# Side-chain replacements in an antibody Fv against trigger factor

The target was the FKBP-type PPIase domain of trigger factor from Escherichia coli.

Target sequence: EDRVTIDFTGSVDGEEFEGGKASDFVLAMGQGRMIPGFEDGIKGHKAGEEFTIDVTFPEEYHAENLKGKAAKFAINLKKVEERELP

Starting Fv, numbered sequentially along each chain: VH: QVQLQQSGPRLVRPSQTLSLTCAISGDSITNRYAIWSWIRQSPSRGLEWLGRTYYGSRWYNEYAVSVKSRITVNPDTSRNQFTLQLNSVTPEDTALYYCARELRNLGFTYLDYWGQGTLVTVSS VL: QSALTQPASVSGSPGQSITISCTGTSSDIGKYDYVTWYQQHPDKAPKVLLYYVPNRASGVSSRFSGSKSGNTASLTISGLQAEDQADYHCSSDIGSRGDVFGGGTKLTVL

Here is the predicted structure of the unmutated complex.
Amino acid sequence: EDRVTIDFTGSVDGEEFEGGKASDFVLAMGQGRMIPGFEDGIKGHKAGEEFTIDVTFPEEYHAENLKGKAAKFAINLKKVEERELP
Amino acid sequence: QVQLQQSGPRLVRPSQTLSLTCAISGDSITNRYAIWSWIRQSPSRGLEWLGRTYYGSRWYNEYAVSVKSRITVNPDTSRNQFTLQLNSVTPEDTALYYCARELRNLGFTYLDYWGQGTLVTVSS
Amino acid sequence: QSALTQPASVSGSPGQSITISCTGTSSDIGKYDYVTWYQQHPDKAPKVLLYYVPNRASGVSSRFSGSKSGNTASLTISGLQAEDQADYHCSSDIGSRGDVFGGGTKLTVL
Repeated sequence: EDRVTIDFTGSVDGEEFEGGKASDFVLAMGQGRMIPGFEDGIKGHKAGEEFTIDVTFPEEYHAENLKGKAAKFAINLKKVEERELP
Repeated sequence: QVQLQQSGPRLVRPSQTLSLTCAISGDSITNRYAIWSWIRQSPSRGLEWLGRTYYGSRWYNEYAVSVKSRITVNPDTSRNQFTLQLNSVTPEDTALYYCARELRNLGFTYLDYWGQGTLVTVSS
Repeated sequence: QSALTQPASVSGSPGQSITISCTGTSSDIGKYDYVTWYQQHPDKAPKVLLYYVPNRASGVSSRFSGSKSGNTASLTISGLQAEDQADYHCSSDIGSRGDVFGGGTKLTVL
């Protein structure tokens, strides 16, 4: 599947948090490995775009302070790489 | 710069309680996005996570099943530190003990800052 | 808790590439990309190298790369150097039950 390289900054209740931000983060799309809605929020965007997605942390999320909370992520989609097959 | 400074005794007798302290500088123990963990290391078992404490709507604790009946991890907000207490120790608890900060990022965590380590020997 | 399986040791010569495996289960490595690699030199605390499979921690050389296939994560070190001689540990976050670690791999640079 495709790989994306993103910068992201997450906030909950309007406040950014250190664990919710990264630069040049590489994510393999299509594995369903991030919190629900995060990958879907990136689908359909092109390299070079900046956008905001809204996601809700699952109720079973291991961080008690985040479970069930709505978060906003500001995304800078820097690169989209298609998987090459031999 | 986040730094974790460990202190505590290095020799503990069998059946007693092992107590260690981890002092935090460069961050607050009430940082809502950090988790404060204890890990130990021995030649026979490698790295072994023991337990952690973190602040959210309240203080939460999570402990490894292997030690759950004997372990307590306590925050001390006034001194910006957290402690490990492991009751009823045996020689098998001899290990190098580390405290560490677990940084959260989008539903995953990793241990980004570690204390210097304290070798604790459990022996008569 | 699930244990992650690593080879006990690997070796390589300067300039070569080596790969260290970390095999878990469908409930940890096979389910999520919660894979972290730590480097540990003698008498030092572990230091994070890679997290979320391929993502390098700040200051980590691009000679270190990570991947995952099925239940197995891999750390590859290219252009092997003498200072890469160390113990390497993989881990996976299993939620409220904490972290699990592999048994560690001693890398010898010959």

All structures, and all effects on binding, were computed rather than measured.

## Light-chain Pro54 to valine

Valine in place of light-chain Pro54, in CDR-L2, left predicted binding as poor as that of the starting design, which served as the initial reference. Valine frees the backbone from proline's ring while staying nonpolar, but neither Fv could be placed reliably on the target, so there were no contacts to compare.

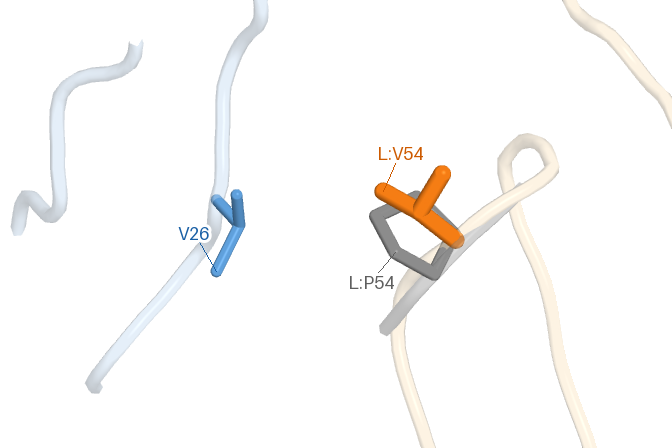
Valine (orange) in place of light-chain Pro54 (gray), with target Val26 (blue). These views use one predicted model apiece and draw its polar contacts as dashes; some don't hold up in repeat predictions, and the text doesn't count them.

## Heavy-chain Leu106 to methionine

With methionine in place of heavy-chain Leu106, the mutant was expected to be just as poor a binder as the reference. This CDR-H3 side chain became longer and more flexible while remaining hydrophobic, and the Fv still had no well-defined position on the target.

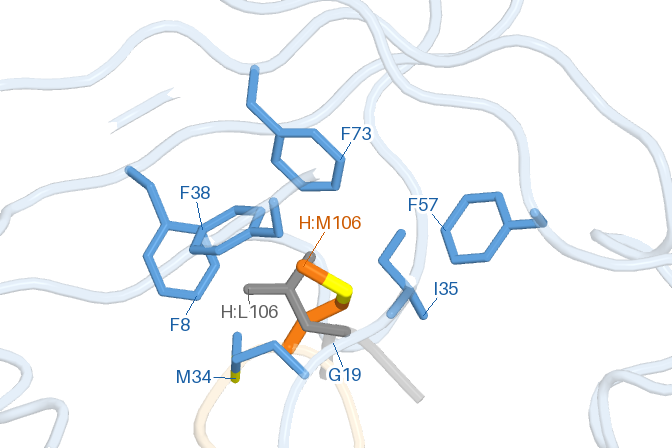
Methionine in place of heavy-chain Leu106, with target Phe8, Met34, Ile35, Phe38 and Phe73.

## Heavy-chain Arg104 to valine and Asn105 to tyrosine

Valine in place of heavy-chain Arg104, together with tyrosine in place of heavy-chain Asn105, left predicted binding unchanged. The pair removed a positive charge from CDR-H3 and added an aromatic ring, which was not enough to yield a trustworthy complex.

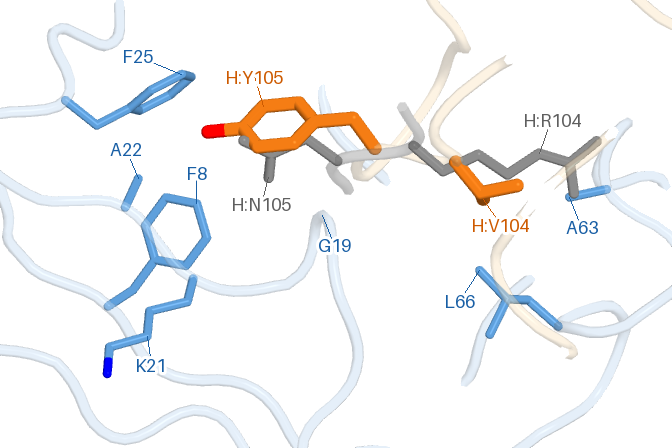
Valine and tyrosine in place of heavy-chain Arg104 and Asn105, with target Phe8, Gly19, Phe25 and Leu66.

## Heavy-chain Asn105 to aspartate and Phe108 to histidine

A mutant carrying aspartate in place of heavy-chain Asn105 and histidine in place of heavy-chain Phe108 was predicted to bind as poorly as the reference. Both replacements made CDR-H3 more polar with little change in shape, and how the loop might meet the target remained unresolved.

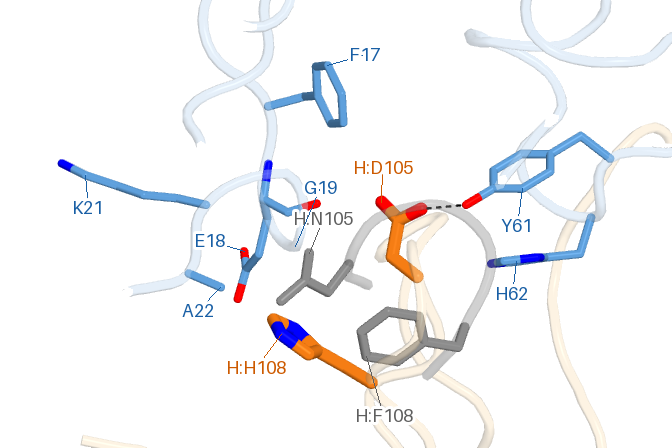
Aspartate and histidine in place of heavy-chain Asn105 and Phe108, with target Glu18, Lys21, Tyr61 and His62.

## Heavy-chain Tyr33 to isoleucine and Gly56 to leucine

Predicted binding stayed poor with isoleucine in place of heavy-chain Tyr33 and leucine in place of heavy-chain Gly56. These put aliphatic side chains into CDR-H1 and CDR-H2, but the modelled complex was again too uncertain to interpret.

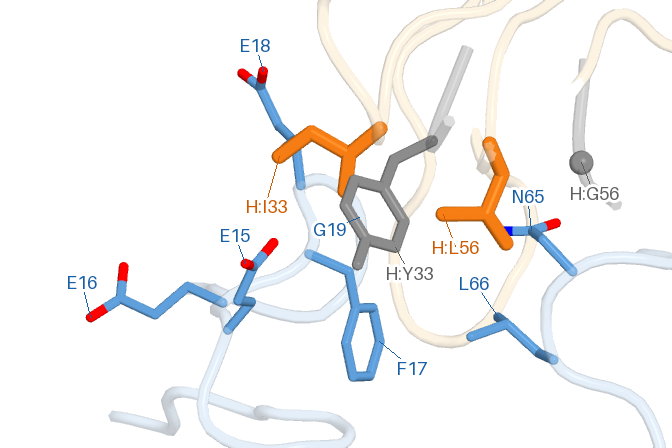
Isoleucine and leucine in place of heavy-chain Tyr33 and Gly56, with target Glu15, Phe17, Asn65 and Leu66.

## Heavy-chain Leu106 to tryptophan and light-chain Gly30 to tyrosine

Tryptophan in place of heavy-chain Leu106 and tyrosine in place of light-chain Gly30 made no difference to predicted binding. Large aromatic rings can bury considerable surface, yet adding them to CDR-H3 and CDR-L1 produced no dependable binding mode. The starting design remained the reference.

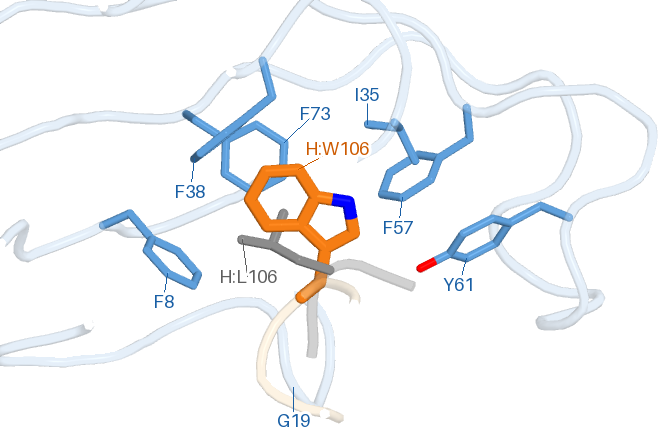
Tryptophan in place of heavy-chain Leu106, with target Phe8, Ile35, Phe38, Tyr61 and Phe73.

## Heavy-chain Tyr33 to phenylalanine and Arg104 to proline

With phenylalanine in place of heavy-chain Tyr33 and proline in place of heavy-chain Arg104, the Fv was predicted to bind far more tightly. It became the reference, and both replacements were carried forward.

The old residues had no reliable contacts, but the new ones could be located. In CDR-H1, Phe33 rested against target Val12, Glu15, Phe17 and Leu66, a largely nonpolar patch that plausibly suited a ring without a hydroxyl. In CDR-H3, Pro104 only grazed target Phe17, Gly19, Tyr61 and Leu66, so any benefit may have come from removing a long, charged side chain from these surroundings. Because the replacements arrived together, neither could be given the credit alone.

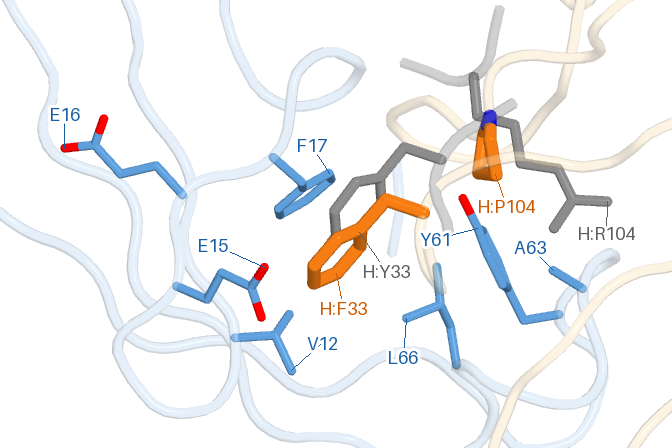
Phenylalanine and proline in place of heavy-chain Tyr33 and Arg104, with target Val12, Glu15, Phe17, Tyr61 and Leu66.

## Heavy-chain Leu106 to valine and light-chain Ile94 to asparagine

Valine in place of heavy-chain Leu106, combined with asparagine in place of light-chain Ile94, reduced predicted binding, and the mutant was set aside.

Leu106 had nestled among target Phe8, Met34, Ile35, Phe38 and Phe73. Valine reached the same hydrophobic residues but, being a carbon shorter, may have filled the pocket less well. In CDR-L3, Asn94 lost isoleucine's light touch on target His62. Elsewhere, the backbone of heavy-chain Tyr55 lost its hydrogen bond to target Asn65, although new heavy-chain contacts formed with target Ala63 and Gly19. Either replacement could have caused the decline.

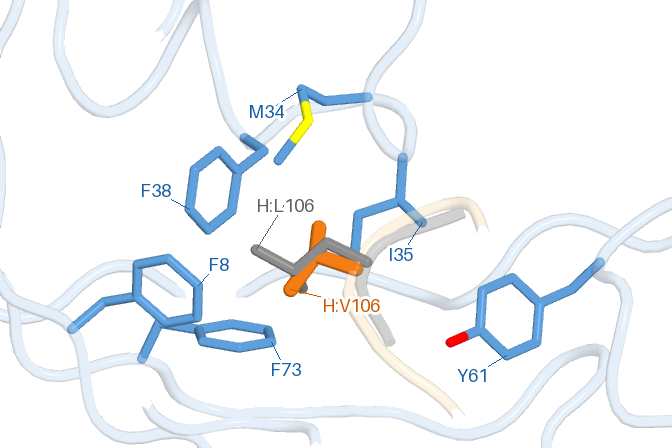
Valine in place of heavy-chain Leu106, with target Phe8, Met34, Ile35, Phe38 and Phe73.

## Heavy-chain Gly107 to serine and light-chain Pro54 to serine

Predicted binding was essentially unchanged by serine in place of both heavy-chain Gly107 and light-chain Pro54, so the reference stood.

In CDR-H3, Ser107 kept glycine's backbone hydrogen bond to target His62 and added contact with target Met34. Ser54 gave up proline's packing against target Val26, while light-chain Tyr52 traded contact with target Met34 for a hydrogen bond to target Arg33. The gains and losses may have cancelled.

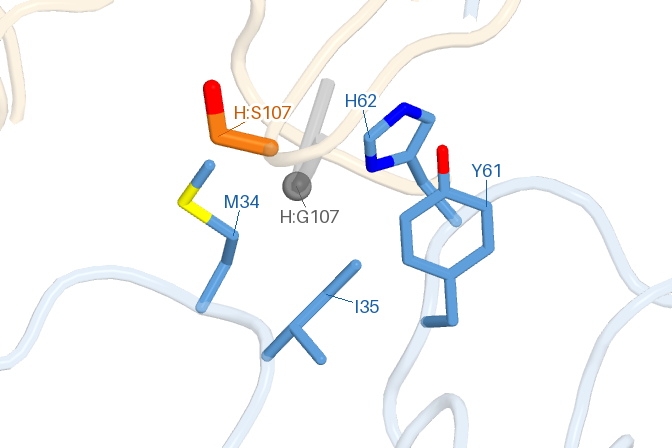
Serine in place of heavy-chain Gly107, with target Met34, Ile35, Tyr61 and His62.

## Heavy-chain Ile35 to alanine and Gly107 to serine

The mutant with alanine in place of heavy-chain Ile35 and serine in place of heavy-chain Gly107 was expected to be a weaker binder, and was not kept.

In CDR-H1, alanine lost isoleucine's marginal contact with target Ala63. Ser107 now hydrogen-bonded to the backbone of target Arg33, Met34 and Ile35 instead of to His62, and heavy-chain Asn105 lost its backbone hydrogen bond to target Tyr61. Since Ser107 had been tolerated in the preceding mutant, the smaller alanine may have left the loops less well supported, though it was never tested alone.

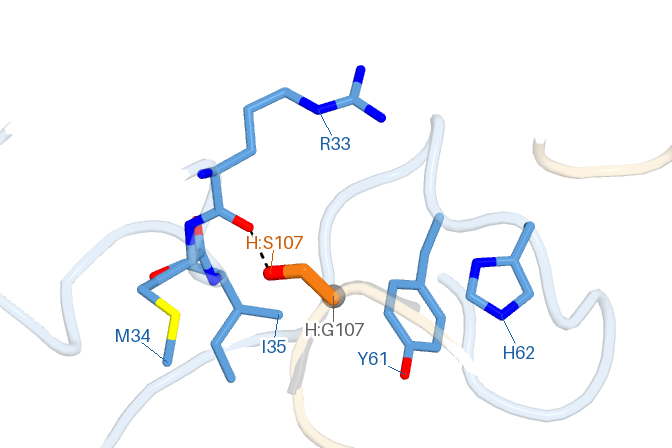
Serine in place of heavy-chain Gly107, with target Arg33, Met34, Ile35, Tyr61 and His62.

## Heavy-chain Pro104 to isoleucine

Isoleucine in place of heavy-chain Pro104 left predicted binding about the same, and proline stayed in the reference. Proline's glancing contacts gave way to firmer packing against target Tyr61. Heavy-chain Tyr54 took over from heavy-chain Arg52 in hydrogen-bonding to the backbone of target His62, but stopped packing against target Glu64 and Asn65. Proline's rigid ring was apparently not essential here.

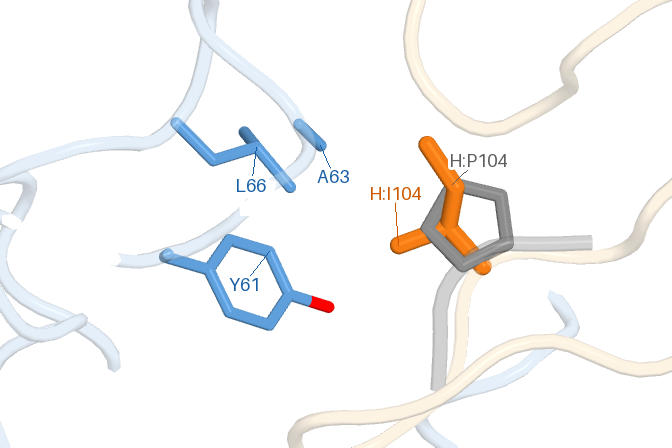
Isoleucine in place of heavy-chain Pro104, with target Tyr61, Ala63 and Leu66.

## Heavy-chain Asn105 to methionine

With methionine in place of heavy-chain Asn105, the mutant was predicted to bind about as tightly as the reference, which was retained. The hydrogen bond to target Tyr61 survived, consistent with its coming from the binder's backbone, and methionine added packing against target Gly19. Possibly offsetting this, heavy-chain Arg52 lost its hydrogen bond to the backbone of target His62, and light-chain Pro54 its packing against target Val26.

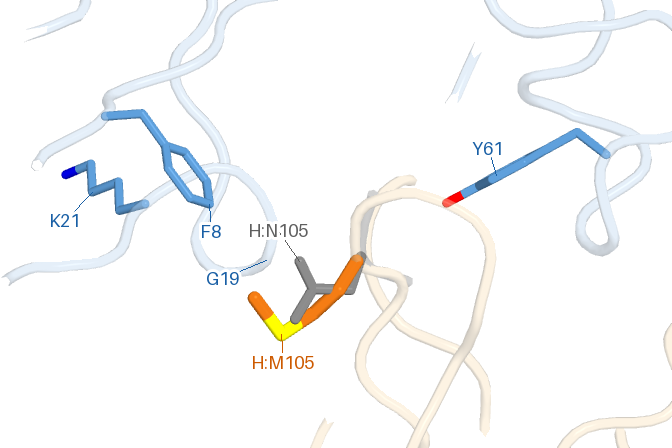
Methionine in place of heavy-chain Asn105, with target Phe8, Gly19, Lys21 and Tyr61.

## Light-chain Tyr34 to serine and Ile94 to histidine

Serine in place of light-chain Tyr34 and histidine in place of light-chain Ile94 gave a mutant predicted to bind more weakly, so neither was carried forward.

Tyr34, in CDR-L1, had leaned against target His62, which Ile94 also brushed. Neither new residue kept a consistent contact, and heavy-chain hydrogen bonds to target His62 and Asn65 disappeared, despite some new contacts from CDR-H3. Both mutants with a polar residue at light-chain position 94 had fared worse, hinting at a supporting role for isoleucine, but each carried a second replacement.

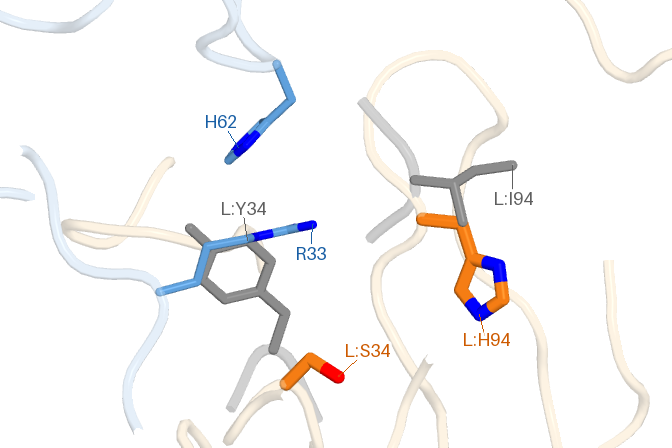
Serine and histidine in place of light-chain Tyr34 and Ile94, with target Arg33 and His62.

## Light-chain Tyr34 to glutamate

Predicted binding held roughly steady with glutamate in place of light-chain Tyr34, and the reference did not change. Tyrosine's contact with target His62 was exchanged for packing and a salt bridge with target Arg33, a natural partner for a carboxylate. However, heavy-chain Arg52 lost its hydrogen bond to target His62, and heavy-chain Tyr55 and Tyr60 lost contacts with target Asn65. The salt bridge and other new contacts may only have made up for those losses.

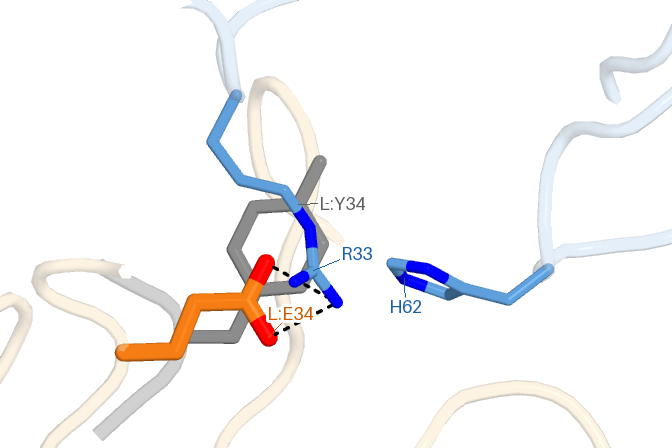
Glutamate in place of light-chain Tyr34, with target Arg33 and His62.

## Light-chain Tyr32 to asparagine

Asparagine in place of light-chain Tyr32 slightly improved predicted binding, and this mutant became the reference.

The CDR-L1 tyrosine had lain against target Arg33, whereas asparagine scarcely reached it. Meanwhile, light-chain Tyr34 gained a hydrogen bond to the backbone of that arginine. The smaller side chain may have let the loop settle so that a neighbor could bond, helping indirectly while making less contact itself.

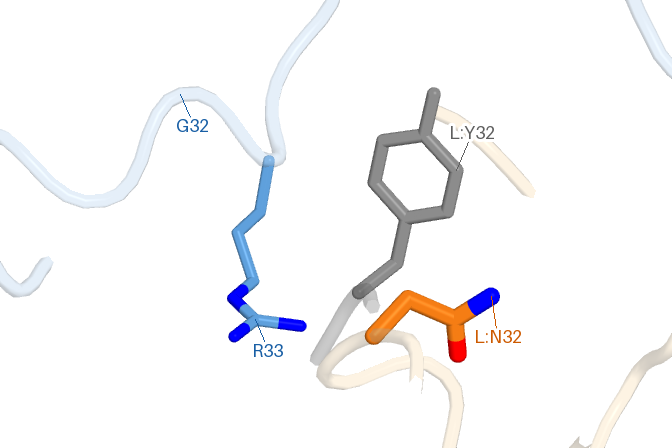
Asparagine in place of light-chain Tyr32, with target Gly32 and Arg33.

## Heavy-chain Pro104 to isoleucine, with light-chain Asn32 present

On the new reference, isoleucine in place of heavy-chain Pro104 again left predicted binding about level, and was not adopted. As before, packing against target Tyr61 replaced proline's faint contacts. Heavy-chain Tyr54 gained contacts with target His62, while heavy-chain Arg32, Arg52 and Tyr54 lost hydrogen bonds to target Asn65, His62 and Glu64, respectively. The interface seemed to rearrange without net benefit.

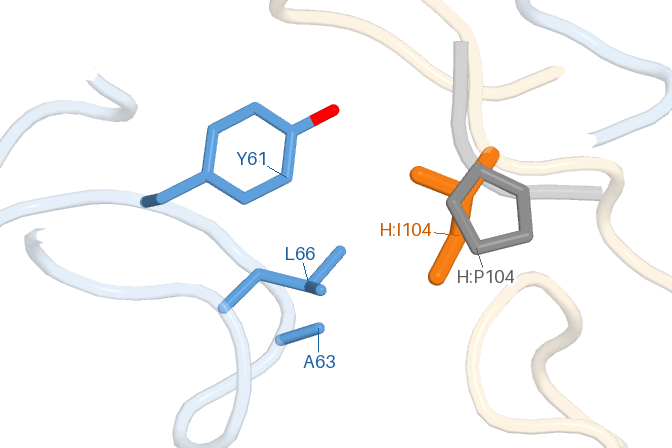
Isoleucine in place of heavy-chain Pro104, with target Tyr61, Ala63 and Leu66.

## Heavy-chain Asn105 to methionine, with light-chain Asn32 present

With methionine in place of heavy-chain Asn105, this mutant was expected to be a slightly stronger binder, and it became the reference.

Methionine again kept the backbone hydrogen bond to target Tyr61 and lay over target Gly19, whose lack of a side chain plausibly left room for it. This time the earlier losses did not recur, and light-chain Tyr34 gained packing against target Arg33. The same replacement had been neutral before, so its small benefit appeared to depend on the surrounding design.

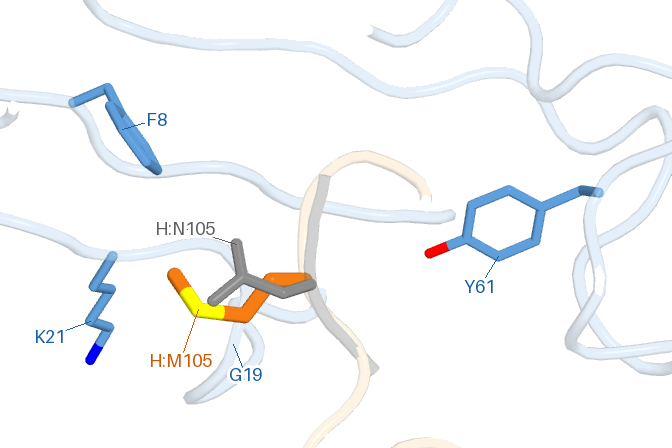
Methionine in place of heavy-chain Asn105, with target Phe8, Gly19, Lys21 and Tyr61.

## The final design and what the predictions favored

That last mutant was the best overall, combining heavy-chain Phe33, Pro104 and Met105 with light-chain Asn32. It was predicted to bind far more tightly than the starting design, although its interface was modelled with only moderate confidence.

Final Fv: VH: QVQLQQSGPRLVRPSQTLSLTCAISGDSITNRFAIWSWIRQSPSRGLEWLGRTYYGSRWYNEYAVSVKSRITVNPDTSRNQFTLQLNSVTPEDTALYYCARELPMLGFTYLDYWGQGTLVTVSS VL: QSALTQPASVSGSPGQSITISCTGTSSDIGKNDYVTWYQQHPDKAPKVLLYYVPNRASGVSSRFSGSKSGNTASLTISGLQAEDQADYHCSSDIGSRGDVFGGGTKLTVL

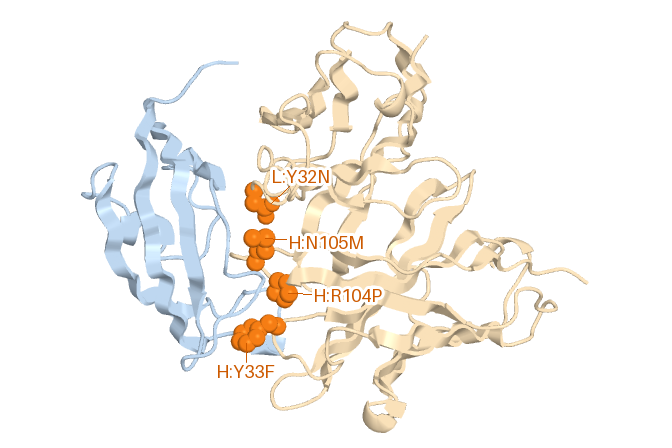
The whole final complex, with the target pale blue, the binder pale orange and the side chains that differ from the start as orange spheres.

The predictions favored a hydrophobic center supplied by the heavy chain. Leucine at position 106 occupied the pocket formed by target Phe8, Met34, Ile35, Phe38 and Phe73, and phenylalanine at 33 covered the patch around target Val12, Phe17 and Leu66. With that phenylalanine present, nonpolar proline or isoleucine served about equally at heavy-chain position 104. Methionine was at most slightly preferred at 105, and its backbone and that of heavy-chain Gly107 hydrogen-bonded to target Tyr61 and His62, respectively.

Around this center, the favored design offered complementary charges and aromatic rings. Heavy-chain Arg32 formed salt bridges with target Asp13 and Glu15, and heavy-chain Arg101 with target Glu18, while heavy-chain Tyr54 and Tyr60 lay against target Glu64 and Asn65. Light-chain Tyr52 covered target Phe25, Leu27 and Met34. Target Arg33 was met by a small polar residue, an acid and an aromatic ring: light-chain Asn32, Asp33 and Tyr34.

The predictions argued against keeping heavy-chain Tyr33 and Arg104 together. On the evidence of paired replacements only, they also disfavored shrinking heavy-chain Leu106 or Ile35, making light-chain Ile94 polar, or cutting light-chain Tyr34 back to serine. An added contact, even a salt bridge, tended to bring no predicted gain when hydrogen bonds to the target loop around His62 and Asn65 were lost in exchange.